The target is sulfite reductase from Rhodospirillales.

Target sequence: MKAITANRLRDGDVVFLGEGGRWVESFAEAALFARSDADAVLAAAKEKAEREQFGVDIYAFEVTEENGVPVPATMRERIRTAGPTVRTDLGKQAA

Starting binder sequence: QLSRLFALARSGKLSSSERREYMRMLREEGREMLAELDSLMRQMTPEQRAKFKEQADEFRNGQDSVDDPAGLMDFLYRLDTLISTEKAALAQ

Predicted starting complex, target first:
């Protein structure tokens, strides 16, 4: 399975392609695609994002499962799904 | 292996040796990302490069001073954002 990610132009934040072609901030909401479909979905997403100037650095990445939960297969994408510091998962709000 | 270390880190159950291995893996990814940043900077004009040098040096100098997995994950998330946005800017 694959998913698609980009960086949002307005703030540079990491986003994922979700249902209906909308961009979501949480990987839990990301749409997953069969490997055979991913190239076509990626090409369409790049064309749309370029036309609308929504996001940059759009690419597909491999997704696997841990206990039935989809997770990125690679270190780089696990870093991207961990979220930014401003989400305060490691700060006072995480307590 | 990678999945195991991530699960243990998320649950706070890394042993000392597992923490060291996880940190090593994160630092290795950071070095690869810094190599990518260097490649992008070679594509810049001297003026562009001068503008981004301070930001790039911050990441080059700061990685080894971060000594916990959560802090290093956050550091690398910010580095990824810099790389991705600069990649897009150079494509213009």
């Amino acid at each position: 399975m694959k998913a698609i990610t980009a960086n949002r132009l307005r703030d540079g934040d990491v986003v994922f392609l979700g249902e209906g072609g909308r961009w979501v901030e949480s990987f839990a909401e990301a749409a997953l695609f069969a490997r055979s479909d991913a190239d076509a979905v990626l090409a369409a997403a790049k064309e749309k994002a370029e036309r609308e100037q929504f996001g940059v650095d759009i690419y597909a990445f491999e997704v696997t499962e841990e206990n039935g939960v989809p997770v990125p297969a690679t270190m780089r994408e696990r870093i991207r799904t961990a979220g930014p510091t401003v989400r305060t998962d490691l700060g006072k709000q995480a307590a | 292996q990678l999945s195991r270390l991530f699960a243990l880190a998320r649950s706070g159950k890394l042993s000392s040796s597992e923490r060291r291995e996880y940190m090593r893996m994160l630092r290795e990814e950071g070095r690869e990302m810094l190599a990518e940043l260097d490649s992008l900077m070679r594509q810049m004009t001297p003026e562009q490069r001068a503008k981004f040098k301070e930001q790039a040096d911050e990441f080059r100098n700061g990685q080894d001073s971060v000594d916990d997995p959560a802090g290093l994950m956050d550091f690398l998330y910010r580095l990824d954002t810099l790389i991705s946005t600069e990649k897009a800017a150079l494509a213009q």

All structures and binding effects described here, however plausible, are computed rather than measured.

## Variant 1: L26P/A70L

L26P/A70L is predicted to reduce affinity. Binder L26 rests against target M75 and I79, whereas proline reaches only M75. The new L70 meets target T85 and V86, but the binder shifts and its Y77 loses hydrogen bonds to target D13 and the V14 backbone. Proline may distort helix 2, although neither substitution is tested alone. The starting design remains the incumbent.

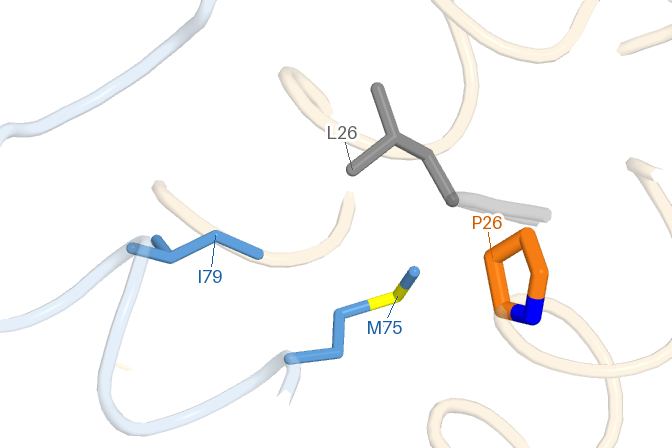
L26P beside target M75 and I79, with the old side chain gray, the new one orange and target residues blue. These views use one predicted model apiece and draw its polar contacts as dashes; the text counts only contacts that most of the models share.

## Variant 2: T85F

In the T85F variant, the modelled interaction with the target is strengthened. On binder helix 4, threonine only grazes target G12, while phenylalanine lies against both G12 and V56. The ring probably covers surface left accessible by glycine's lack of a side chain. This variant becomes the incumbent.

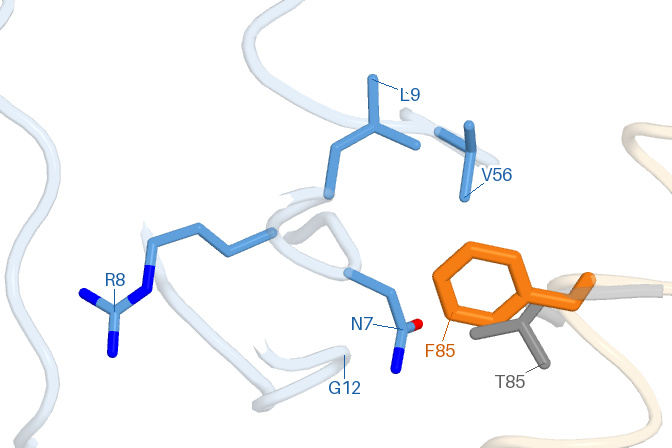
T85F with target N7, R8, L9, G12 and V56.

## Variant 3: L26Q/E29I

Our model suggests that L26Q/E29I greatly hinders recognition of the target. Both helix 2 positions still touch target M75, but isoleucine cannot keep the salt bridge to target R76, and binder Y77 loses its hold on target V14. The missing charge and a polar glutamine beside methionine may both contribute. The pair is dropped.

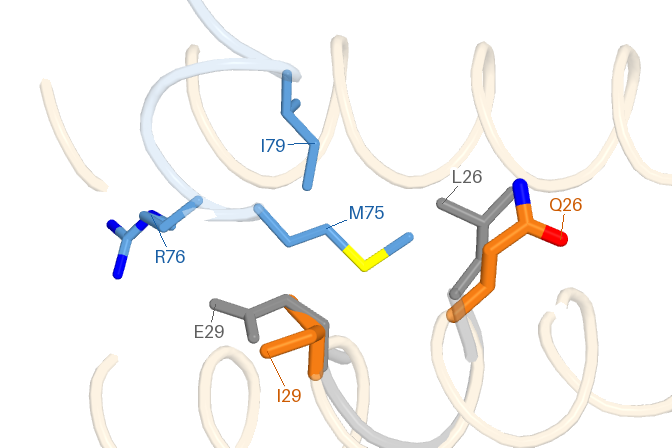
L26Q/E29I with target M75, R76 and I79.

## Variant 4: R10K

R10K is predicted to be affinity-neutral. Arginine on binder helix 1 touches target Q93, whereas lysine finds no lasting partner, so that contact appears dispensable. The incumbent keeps R10.

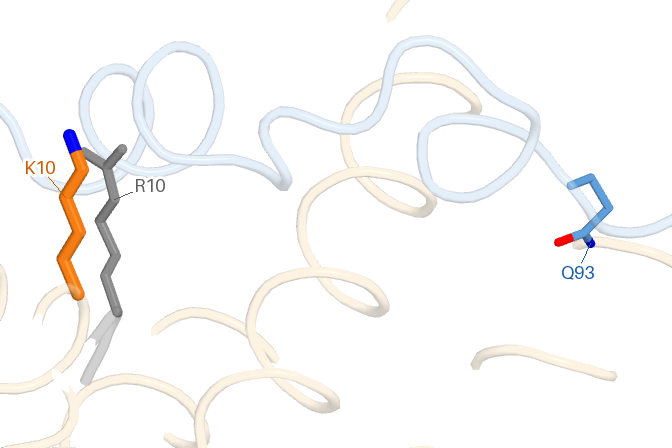
R10K near target Q93.

## Variant 5: D80S

With D80S, the computed interaction becomes stronger. Aspartate on binder helix 4 forms salt bridges with target R76 and R80; serine gives these up but still touches R80. Binder L26 and E29 gain contact with target I79, and binder T81 gains a hydrogen bond to target N7. A small neutral residue may let its neighbors settle while avoiding the cost of stripping water from a charge. D80S joins T85F in the incumbent.

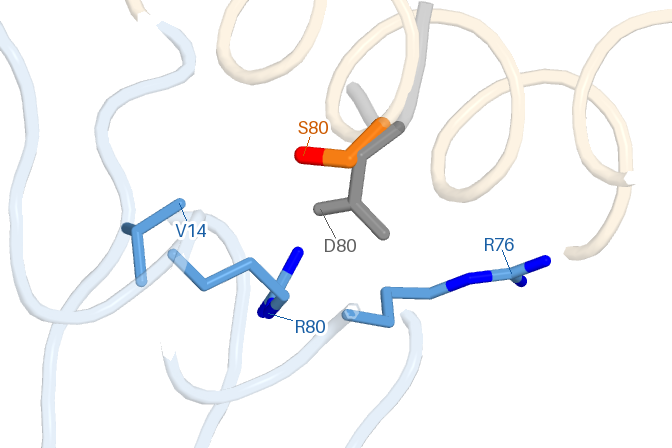
D80S with target V14, R76 and R80.

## Variant 6: Y77M

Our model suggests that Y77M hinders recognition. Tyrosine on binder helix 4 lies against target V14, R80, G83 and P84 and hydrogen-bonds to the V14 backbone. Methionine retains only the packing against V14 and P84, which suggests that the broad ring and its hydroxyl are useful. Y77 stays.

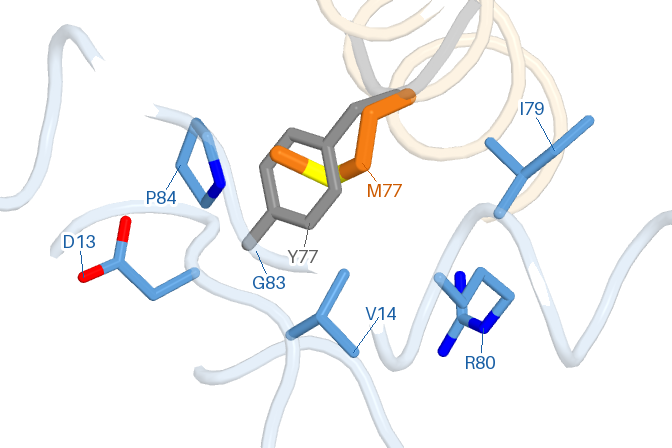
Y77M with target V14, R80, G83 and P84.

## Variant 7: F85T

The reversion F85T is predicted to reduce affinity sharply. The incumbent's F85 covers target N7, G12 and V56, while threonine scarcely reaches G12. The hydrogen bond from binder T81 to target N7 also disappears. A salt bridge gained between binder K87 and target D57 evidently cannot compensate, and F85 is retained.

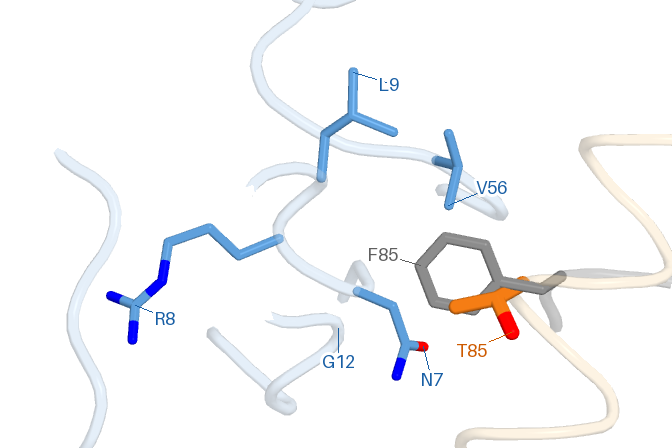
F85T with target N7, G12 and V56.

## Variant 8: Y77E

In the Y77E variant, the modelled interaction is greatly weakened. Glutamate touches only target V14, losing the backbone hydrogen bond and the ring's other contacts. It forms no salt bridge with nearby target R80, so its charge probably goes uncompensated. The incumbent stands.

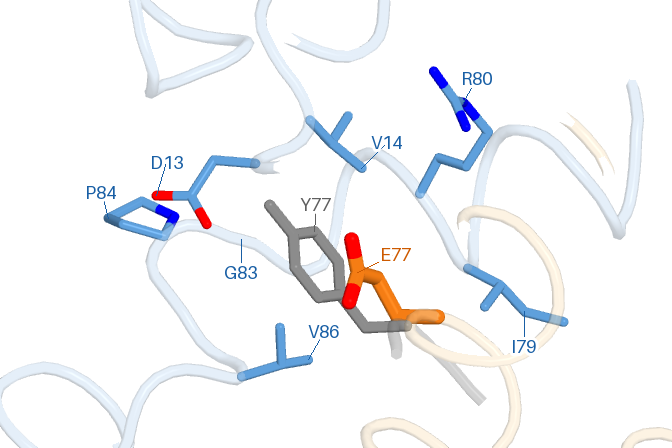
Y77E with target D13, V14, R80, G83 and P84.

## Variant 9: S80E

Our model suggests that S80E severely hinders recognition. Where serine simply touches target R80, glutamate forms salt bridges to both R76 and R80. The binder shifts, however: its E29 loses the bridge to target R76, and its S3 and Y77 lose hydrogen bonds to target E66 and V14, respectively. The longer acid seems to pair at the expense of the wider interface. S80 stays.

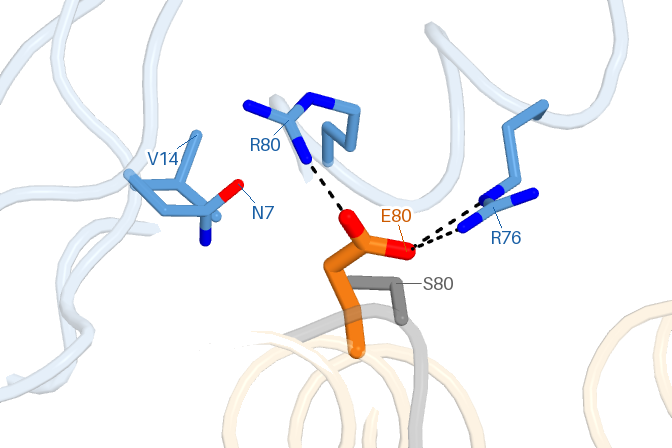
S80E with target N7, V14, R76 and R80.

## Variant 10: D74E

The prediction for D74E is essentially unchanged affinity. Aspartate on binder helix 4 brushes target loop residues P84 and T85, and glutamate settles against P84. Extending the same charge apparently adds little, so the incumbent keeps D74.

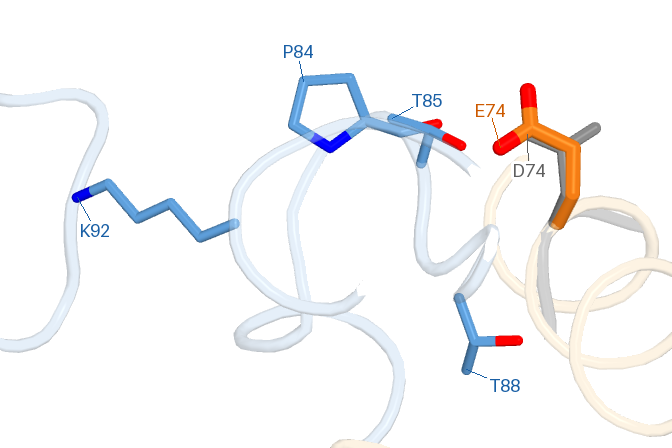
D74E with target P84, T85, T88 and K92.

## Variant 11: M33A/Y77H

With M33A/Y77H, the computed interaction is much weaker. On binder helix 2, alanine loses most of methionine's contact with target R76. Histidine keeps tyrosine's packing partners but trades the hydrogen bond to the target backbone at V14 for bonds at I79 and R80. Either substitution could be responsible, and neither is kept.

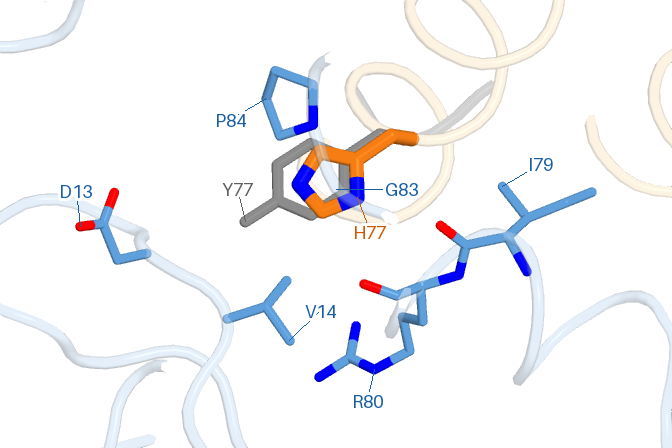
Y77H with target V14, I79, R80, G83 and P84.

## Variant 12: A91S

Our model suggests that A91S has little effect on recognition. Neither alanine nor serine makes steady contact with the target from this end of binder helix 4, which probably explains the tolerance. The incumbent is unchanged.

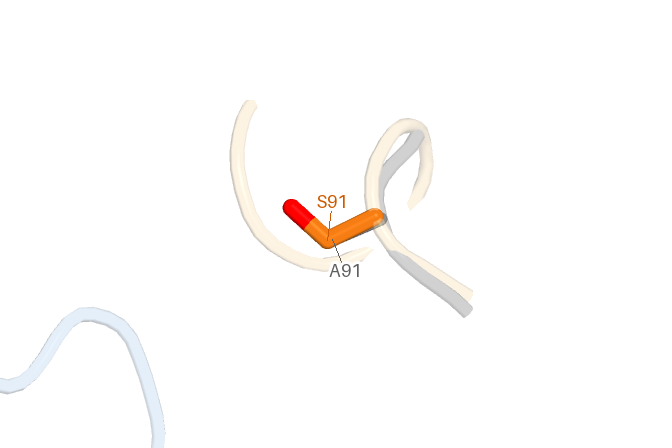
A91S, with no target residue close enough to be drawn.

## Variant 13: Q1S/Y22F

Q1S/Y22F is predicted to enhance affinity. Neither original residue engages the target steadily. Serine at the binder's N-terminus now grazes target E66, and F22 on helix 2 meets target M75. Binder F6 also reaches target I79, and binder S80 hydrogen-bonds to target R80. A nonpolar ring suits methionine, but the effects of the two substitutions cannot be separated. Both enter the incumbent.

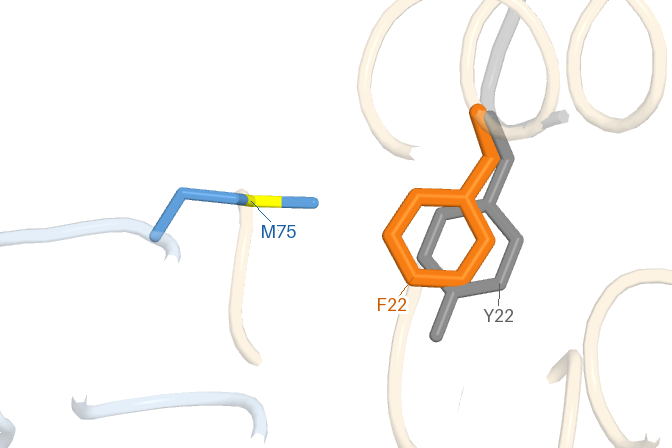
Y22F beside target M75.

## Variant 14: F85S

In the F85S variant, the modelled interaction is weakened. Serine keeps none of the ring's contacts with target N7, G12 and V56. Like threonine, it appears too short to span this patch, and F85 remains.

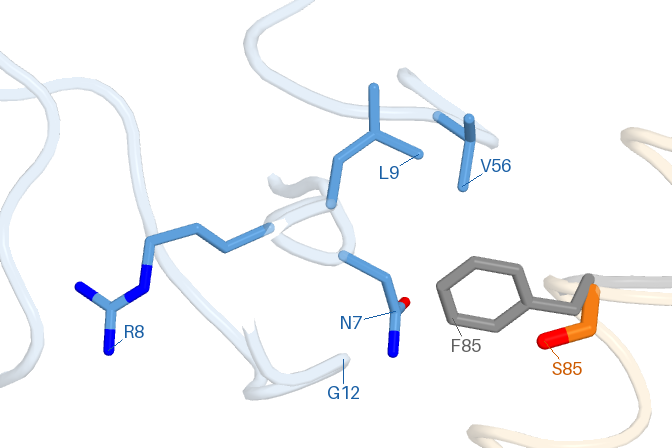
F85S with target N7, G12 and V56.

## Variant 15: A88L

Our model suggests that A88L hinders recognition. Alanine and leucine both touch target V56 from binder helix 4, so the contacts do not explain the difference. The incumbent keeps A88.

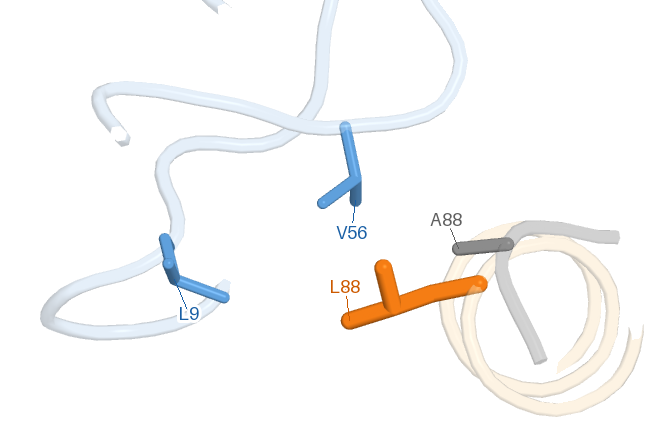
A88L with target L9 and V56.

## Variant 16: S11Q

S11Q is expected to be affinity-neutral. It exchanges one polar residue for another on binder helix 1, and neither has a stable partner on the target. It is not carried forward.

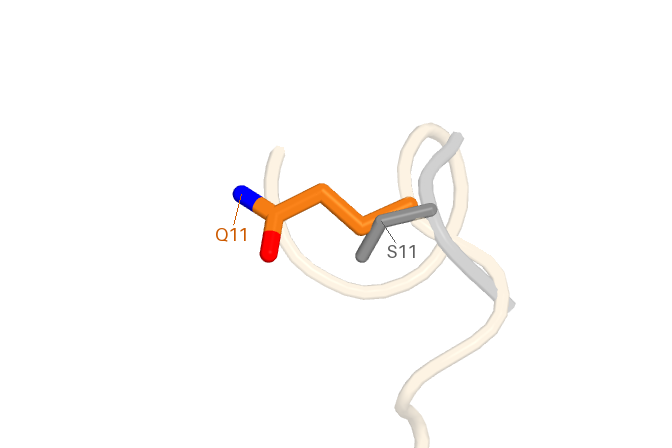
S11Q, with no target residue near enough to be shown.

## The resulting design

The best design overall carries Q1S/Y22F/D80S/T85F. It is predicted to bind far better than the start, and its interface is modelled with confidence.

Final binder sequence: SLSRLFALARSGKLSSSERREFMRMLREEGREMLAELDSLMRQMTPEQRAKFKEQADEFRNGQDSVDDPAGLMDFLYRLSTLISFEKAALAQ

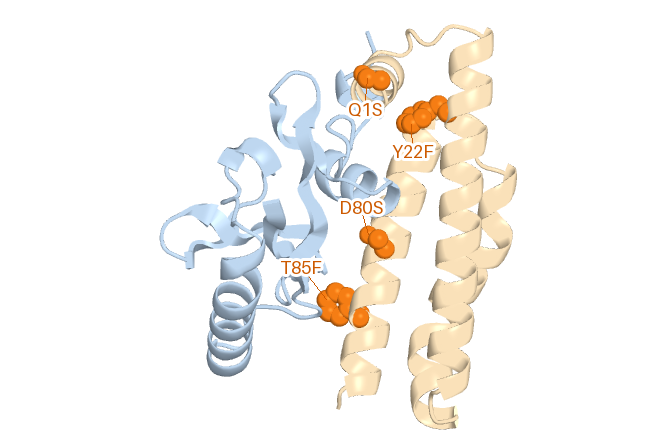
The final complex, with the target pale blue, the binder pale orange and side chains that differ from the start as orange spheres.

## What the predictions favor

The predictions favor two aromatic anchors on binder helix 4. Tyrosine at 77 covers target V14, R80, G83 and P84 while bonding to the V14 backbone, and phenylalanine at 85 covers target N7, G12 and V56. Nearby, smaller binder residues fare better: serine at 80 and alanine at 88.

In the final model, nonpolar binder residues L2, F6, F22, L26 and L76 gather around target M75 and I79, while binder E29, M33 and E36 engage target R76. Binder S3 hydrogen-bonds to target E66 and R78, and binder T81, S84 and K87 supply polar partners for target N7 and D57. None of these positions is varied alone, so their individual worth is less certain.

The predictions disfavor replacing binder Y77, placing small polar residues at 85 or enlarging 88 to leucine, and, on the weaker evidence of paired substitutions, putting proline or glutamine at 26. They also disfavor acids at binder position 80, even though both acids form salt bridges there: a new contact has to be judged together with what it costs the rest of the interface.